Designing a minibinder against a Sel1 repeat protein

An exposed phenylalanine, flanked by glutamates along its helix, is the landmark of this site on a Sel1 repeat family protein from an Alphaproteobacteria bacterium.

Target sequence: MHGKCLRRRRRRSRTGVGAHPAGKRGHMDIQAIHDHAVQVLAGKVPGTDRSAARALFAENAARGHVGSMVFLGIVLLDGVHGPQDIPAGVVWVRKAADAGHSEGEFLLGMCLAEGTGMERDLEQAIVWLRRAADKGHEEASFIFAELARRGHSDI

Starting binder, 71 residues: MRWIVRRVLSFYRYVIEAVILRLARFLRRMRRSGSDSEEDFEDLFEEMEEFMNQAERIVRRMLQTTEPFRR

A model of the two together, with the target as the first chain:
């Protein structure tokens, strides 16, 4: 008589929800919001200006969506459909990189290599580019290899 | 549109530097050995072909990933 442990499916030692257990409809699927913001940015949502994508990415990034941090960082760094804000862009790129997102790691590496919004630091740039490359980021792999070769092999 | 141009140009800067460095190393090797064997030229050709194929794949991927920022 072992009983069916399945009747205890709700017996969780944890709360079962993240930092926001509100349960309201306004707590929408964070990935779905990101995907919509990408469509807005691409001009694929009729009646919605592309500049609206920035606010959607910002809201999502503030909720911890790392992919949205990447997109927000890019649009801020390059002034895509809105004003350029390099200091703010670097903040979001660093957050994405610290979270281990390969595009974020690549972008931070490039900021360090070129001195964008921070003091140029090729040694640190190589570290971040290597992390992105190890995750399969092809552009990072190429640039890491070339920067490392230049720094070490003065043949 | 500005972002894609900047990213592609930045990447091509690294490609050009890499080509120059590979050619310079090849020429230095030829001067030191005094050799210009067919195998040496074939090795250079293969290395450059693989390098350019990698660069082409990366640029193609860049153009695909920049679509949301351009349309």
């Amino acid at each position: 008589m072992h009983g069916k442990c399945l009747r205890r499916r709700r017996r969780r030692s944890r709360t079962g929800v993240g930092a926001h257990p509100a349960g309201k409809r306004g707590h929408m699927d964070i990935q779905a919001i990101h995907d919509h913001a990408v469509q807005v940015l691409a001009g694929k949502v009729p009646g919605t200006d592309r500049s609206a994508a920035r606010a959607l990415f910002a809201e999502n990034a503030a909720r911890g969506h790392v992919g949205s941090m990447v997109f927000l960082g890019i649009v801020l760094l390059d002034g895509v459909h809105g004003p350029q804000d390099i200091p703010a862009g670097v903040v979001w790129v660093r957050k994405a990189a610290d979270a281990g997102h390969s595009e974020g790691e690549f972008l931070l590496g490039m900021c360090l290599a070129e001195g964008t919004g921070m003091e140029r630091d090729l040694e640190q740039a190589i570290v971040w580019l290597r992390r992105a490359a190890d995750k399969g980021h092809e552009e990072a792999s190429f640039i890491f290899a070339e920067l490392a070769r230049r720094g070490h092999s003065d043949i | 549109m500005r972002w894609i141009v900047r990213r592609v140009l930045s990447f091509y800067r690294y490609v050009i530097e890499a080509v120059i460095l590979r050619l310079a190393r090849f020429l230095r090797r030829m001067r030191r050995s005094g050799s210009d064997s067919e195998e040496d030229f074939e090795d250079l050709f293969e290395e450059m072909e693989e390098f350019m194929n990698q660069a082409e794949r990366i640029v193609r991927r860049m153009l695909q990933t920049t679509e949301p920022f351009r349309r």

That phenylalanine, the target's F142, meets both binder helices. The binder's first helix runs from target D78 to R150, and the end of its second covers a nonpolar patch around target F71. All structures and binding changes here come from a model's predictions, not from measurements. The starting design serves as the current lead until a variant betters it.

What does F69W do at the end of the binder's second helix? It is predicted to be neutral and is not kept. Phenylalanine lies against target L41, F71, I74, V75 and V80, whereas tryptophan retains only F71. A new salt bridge from binder R13 to target E114 may offset the lost packing.

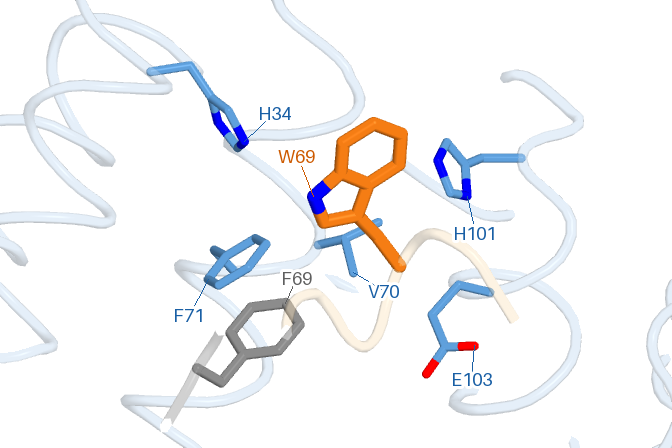
F69W near target F71 and E103, with the old binder laid onto the new pose, the old side chain gray, the new orange and target residues blue. These views use one predicted model apiece and draw its polar contacts as dashes; a bond that most other predictions lack is treated as absent in the text.

How does R6K/A18R/L21E fare in the first helix? The modelled interaction gets weaker, and the variant cannot be placed reliably. In the current lead, R6 pairs with target D78, while A18 and L21 rest against target E146 and R150. The new charges look complementary, but any of the three edits could be responsible.

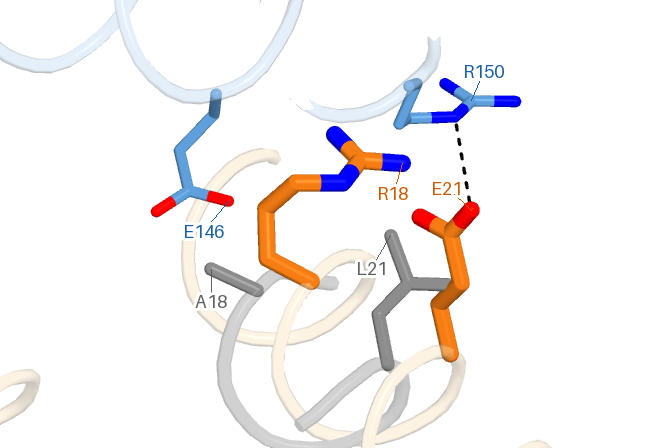
A18R and L21E beside target E146 and R150.

What follows from F11K/I58V/R71E? The binder is far less likely to bind, by the model, which finds no dependable arrangement. Binder F11 and I58 had both met target E139 and F142, and R71 had touched target R50. Thinner nonpolar cover around F142 is a plausible cause, though no edit is isolated.

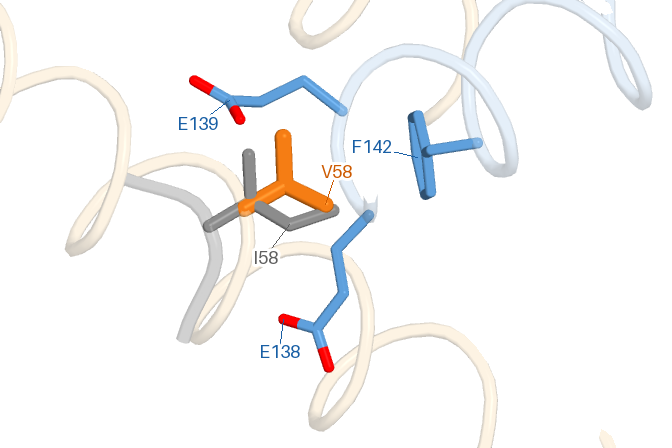
I58V beside target E138, E139 and F142.

Does W3F matter, near the start of the first helix? It is predicted to be beneficial and becomes the current lead. Phenylalanine keeps tryptophan's packing against target I74 and D78 without its hydrogen bond to D78, suggesting that this bond is dispensable. Binder R13 also gains a salt bridge to target E114.

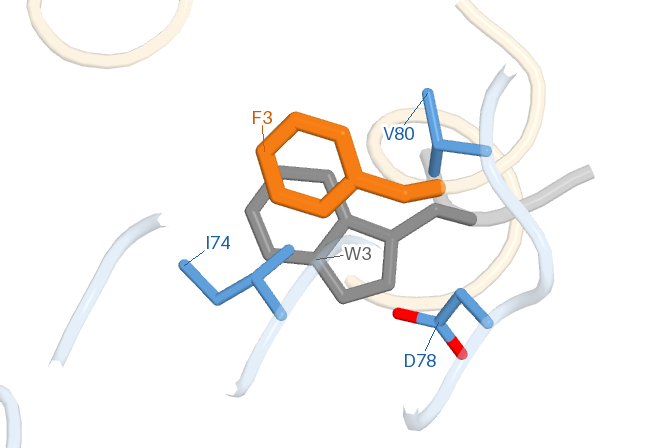
W3F with target I74, D78 and V80.

What about P68E, late in the second helix? It is computed to be strongly unfavorable. Proline only grazes target V38 and A42, and glutamate grazes A42. Far away, binder R6 loses its salt bridge to target D78, and F3 shifts from target I74 to L77 and L107. Local contacts explain little, so the rigid proline may help set how the binder sits.

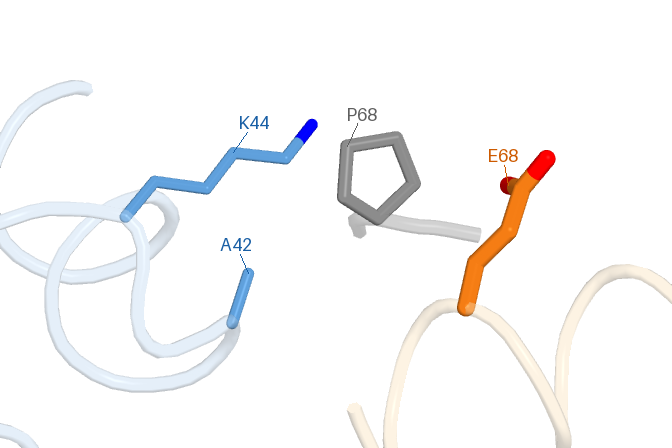
P68E near target A42 and K44.

How does the binder respond to T65F/R71P? The modelled interaction gets stronger, and both edits carry forward. Neither old residue has a lasting target contact in the current lead. Now F65 settles against target F71, I74 and E103, and P71 makes a backbone hydrogen bond to target R50, although binder R13 loses its salt bridge. Either edit could supply the gain.

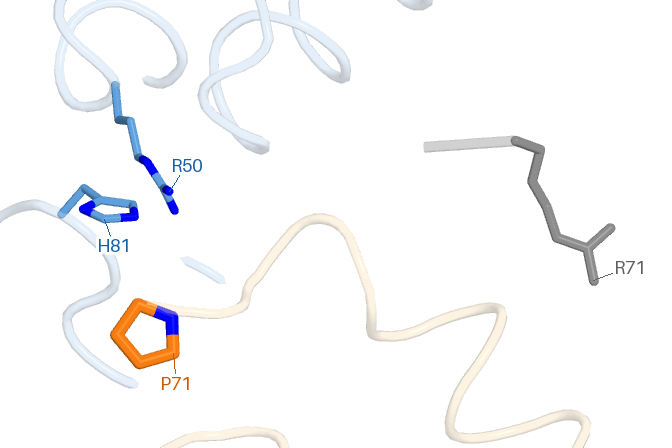
R71P near target R50 and H81, with the old binder laid onto the new pose.

What does E17D change in the first helix? It is predicted to be neutral, so E17 stays. The shorter acid preserves the salt bridge to target R150, but gives up packing against it and sits near the like charge of target E146.

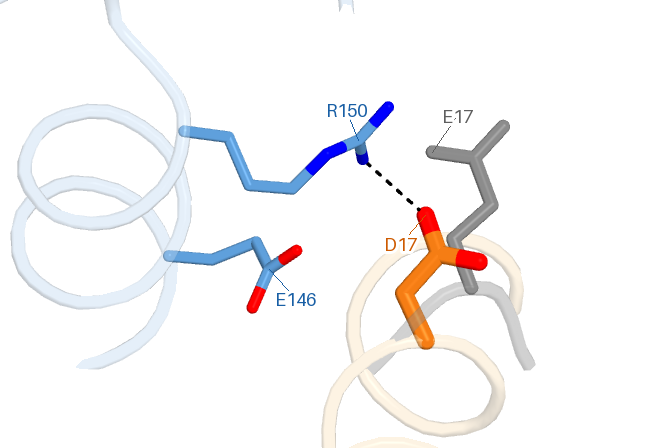
E17D with target E146 and R150.

And F65R/R70K, near the binder's tail? The modelled interaction is essentially unchanged, and neither edit is kept. R65 merely brushes target E103, while K70 maintains arginine's backbone hydrogen bond to target R50. Losing the aromatic packing costs little here, which cautions against crediting F65 alone for the earlier gain.

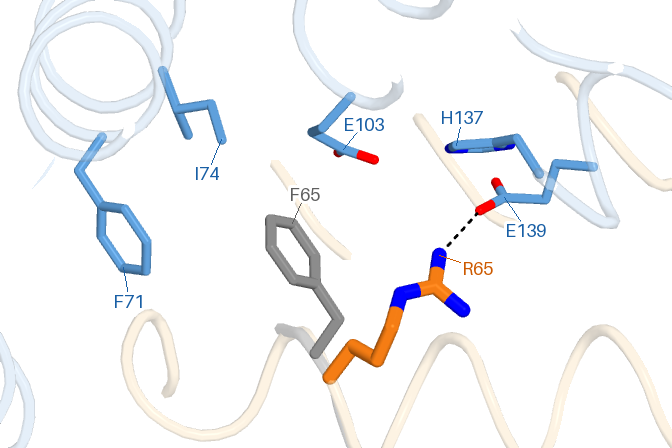
F65R among target F71, I74 and E103.

Where does V15I/P71Q leave the design? It is about as likely to bind, by the model, and the current lead stands. Isoleucine meets target F142 as valine does, and glutamine keeps the backbone bond to target R50, which plausibly needs no particular side chain. Binder R2 gains a salt bridge to target D78 without a net benefit.

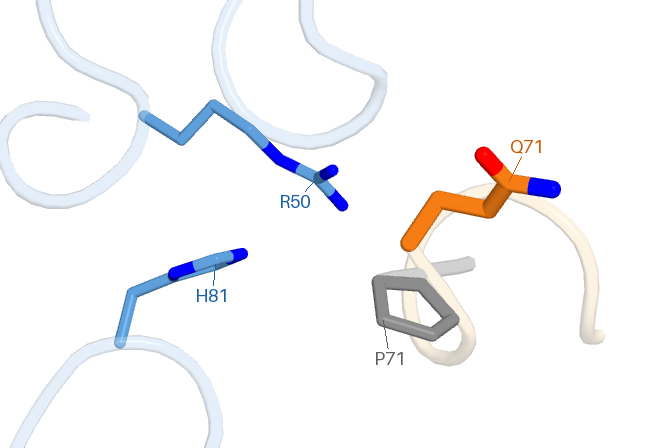
P71Q beside target R50 and H81.

What happens with F11S/A55S/P68E? The set is predicted to be strongly deleterious, leaving the binder's placement uncertain. Binder F11 had covered target E139, F142 and I143, P68 had met target V38 and L41, and A55 had no consistent contact. Serine at 11 removes nonpolar bulk, but P68E, already unfavorable alone, could account for the drop.

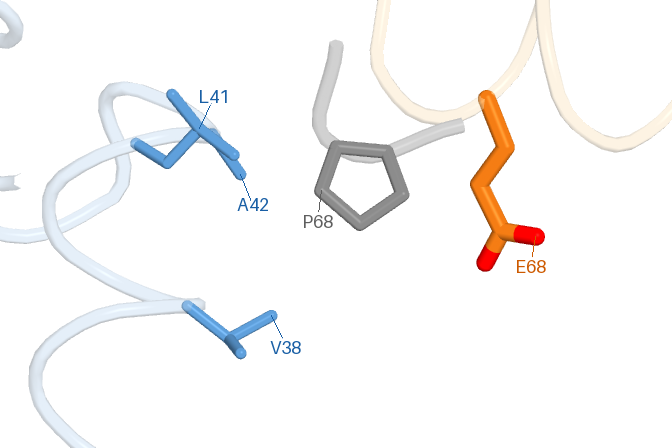
P68E near target V38, L41 and A42, with the variant laid onto the earlier pose.

How does F3A/R25K/F69I turn out? The modelled interaction gets much weaker, and no trustworthy complex emerges. Binder F3 had leaned on target I74 and D78, and F69 on the patch around target F71, while R25K retains a positive charge that lay near target R149. Removing aromatic rings at both ends of the binder is a likely cause, though the effects cannot be separated.

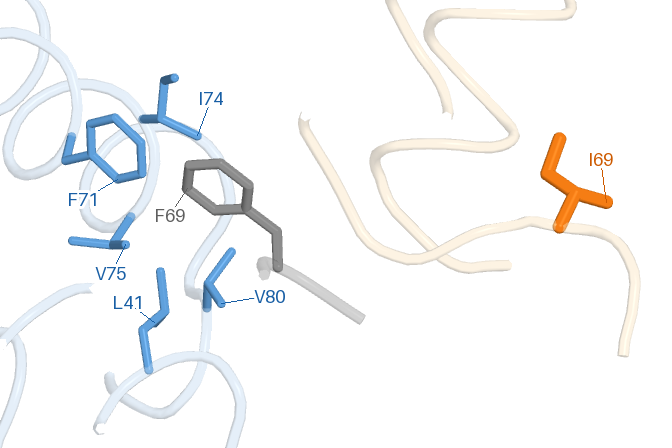
F69I by target L41, F71 and I74, with the variant laid onto the earlier pose.

What is the effect of E67F in the second helix? It is computed to be highly unfavorable, with no reliable bound position. The glutamate had only skimmed target K44, so the contacts do not explain a loss this large.

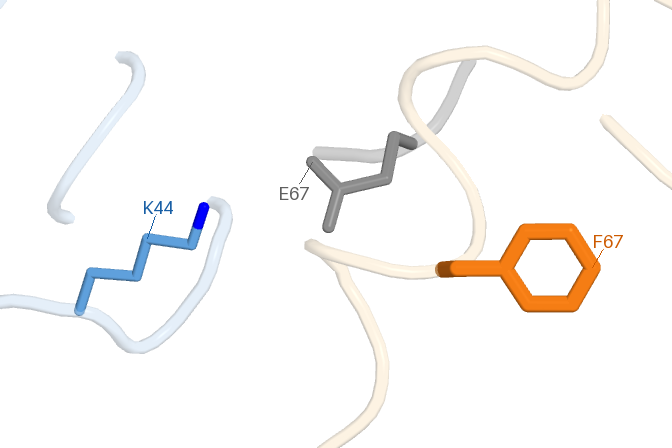
E67F near target K44, with the variant laid onto the earlier pose.

What comes of I4T in the first helix? The binder is more likely to bind, by the model, and this becomes the current lead. Isoleucine had no stable target contact. Threonine sits against target D78 and hydrogen bonds to it through both side chain and backbone, a natural match for a carboxylate. Binder R2 also pairs with D78, and F3 moves from target I74 to L77 and L107.

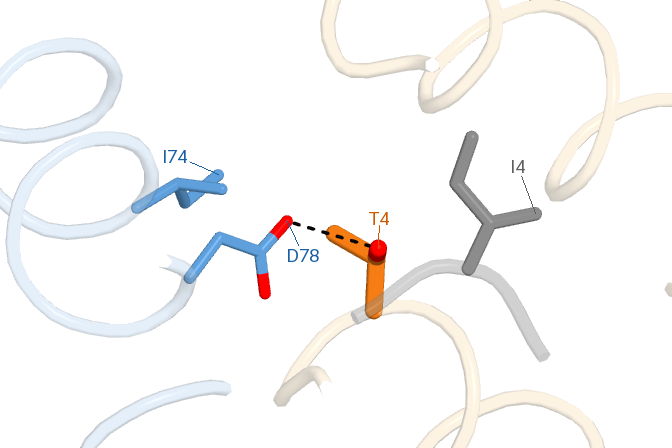
I4T with target I74 and D78, the old binder laid onto the new pose.

How does R7L/F11L/A18G play out along the same helix? It is computed to be favorable, and all three edits are kept. Binder position 7 trades salt bridges to target E103 and E139, and contact with F106, for nonpolar packing against L107 and M110. L11 retains only target F142, and G18 lightly touches target E146 and R150, where alanine had pressed against E146. Binder R13 regains target E114, and R22 adds packing against target R149. Smaller side chains may let the helix seat better, but no single edit can be credited.

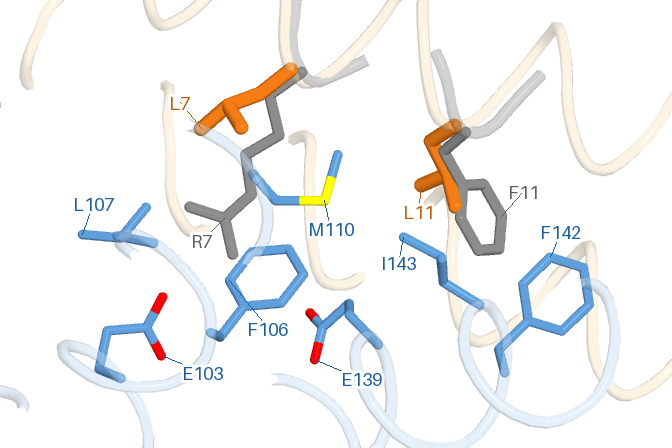
R7L and F11L among target E103, L107, M110, E139 and F142.

What does G18K bring? The modelled interaction gets far weaker. Lysine reaches target F142 instead of pairing with E146, which glycine had brushed. Binder R22 loses its salt bridge to E146 and its packing against target R149, while binder E17 comes near E146's like charge. A long side chain here seems to disturb its neighbors.

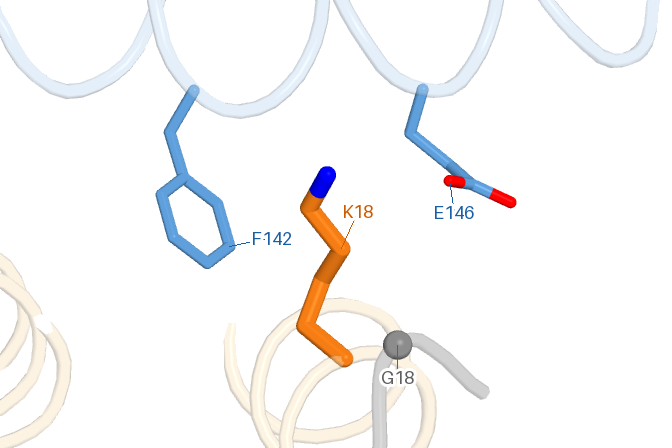
G18K beside target F142 and E146.

How does R13E/E47L/F69Y compare? It is predicted to be severely deleterious, and the model cannot settle on a complex. The edits remove the binder charges that paired with target E114 and R149, respectively, and add a hydroxyl to the ring facing target L41, F71 and I74. Each could contribute.

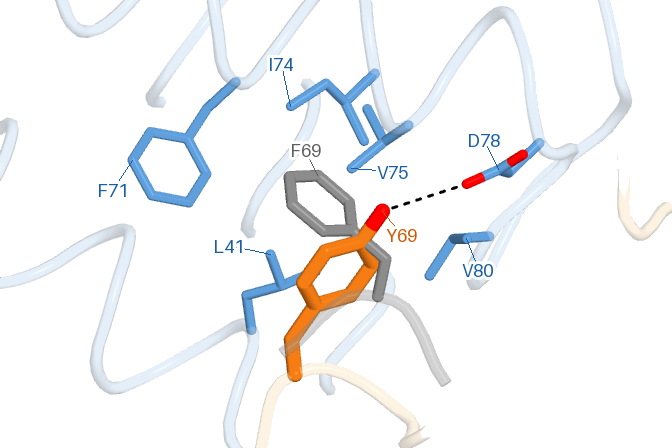
F69Y among target L41, F71, I74 and V80.

The best design carries W3F/I4T/R7L/F11L/A18G/T65F/R71P and is predicted to be far more likely to bind than the start.

Its sequence: MRFTVRLVLSLYRYVIEGVILRLARFLRRMRRSGSDSEEDFEDLFEEMEEFMNQAERIVRRMLQFTEPFRP

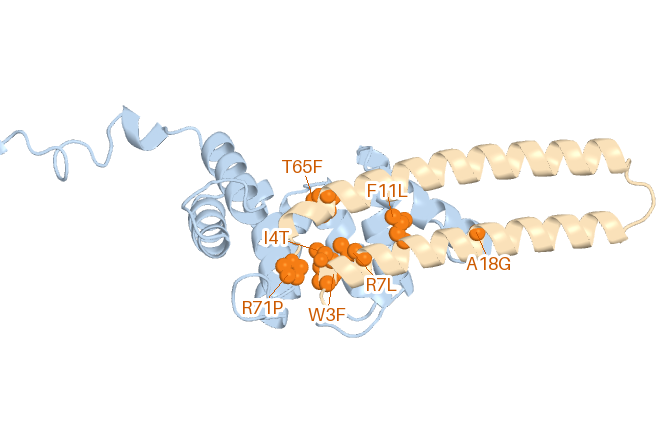
The final complex, with the target pale blue, the binder pale orange and side chains that differ from the start as orange spheres.

What does this target want from a binder? The predictions favor phenylalanine at binder position 3 and a hydrogen-bonding threonine at 4, both beside target D78. They favor nonpolar side chains at 7, facing target L107 and M110, and at 11, 15, 51 and 58 around target F142, although several of these were never varied alone. At the edges, the favored design pairs binder R13, E17, R22 and E47 with target E114, R150, E146 and R149, respectively. Binder P68 and an aromatic residue at 69 cover the patch around target L41 and F71, while the tail holds target R50 through its backbone and tolerates different side chains. The predictions argue against a long, positive side chain at 18, phenylalanine at 67 and glutamate at 68, and, less certainly, against polar residues at 11 or losing the rings at 3 and 69.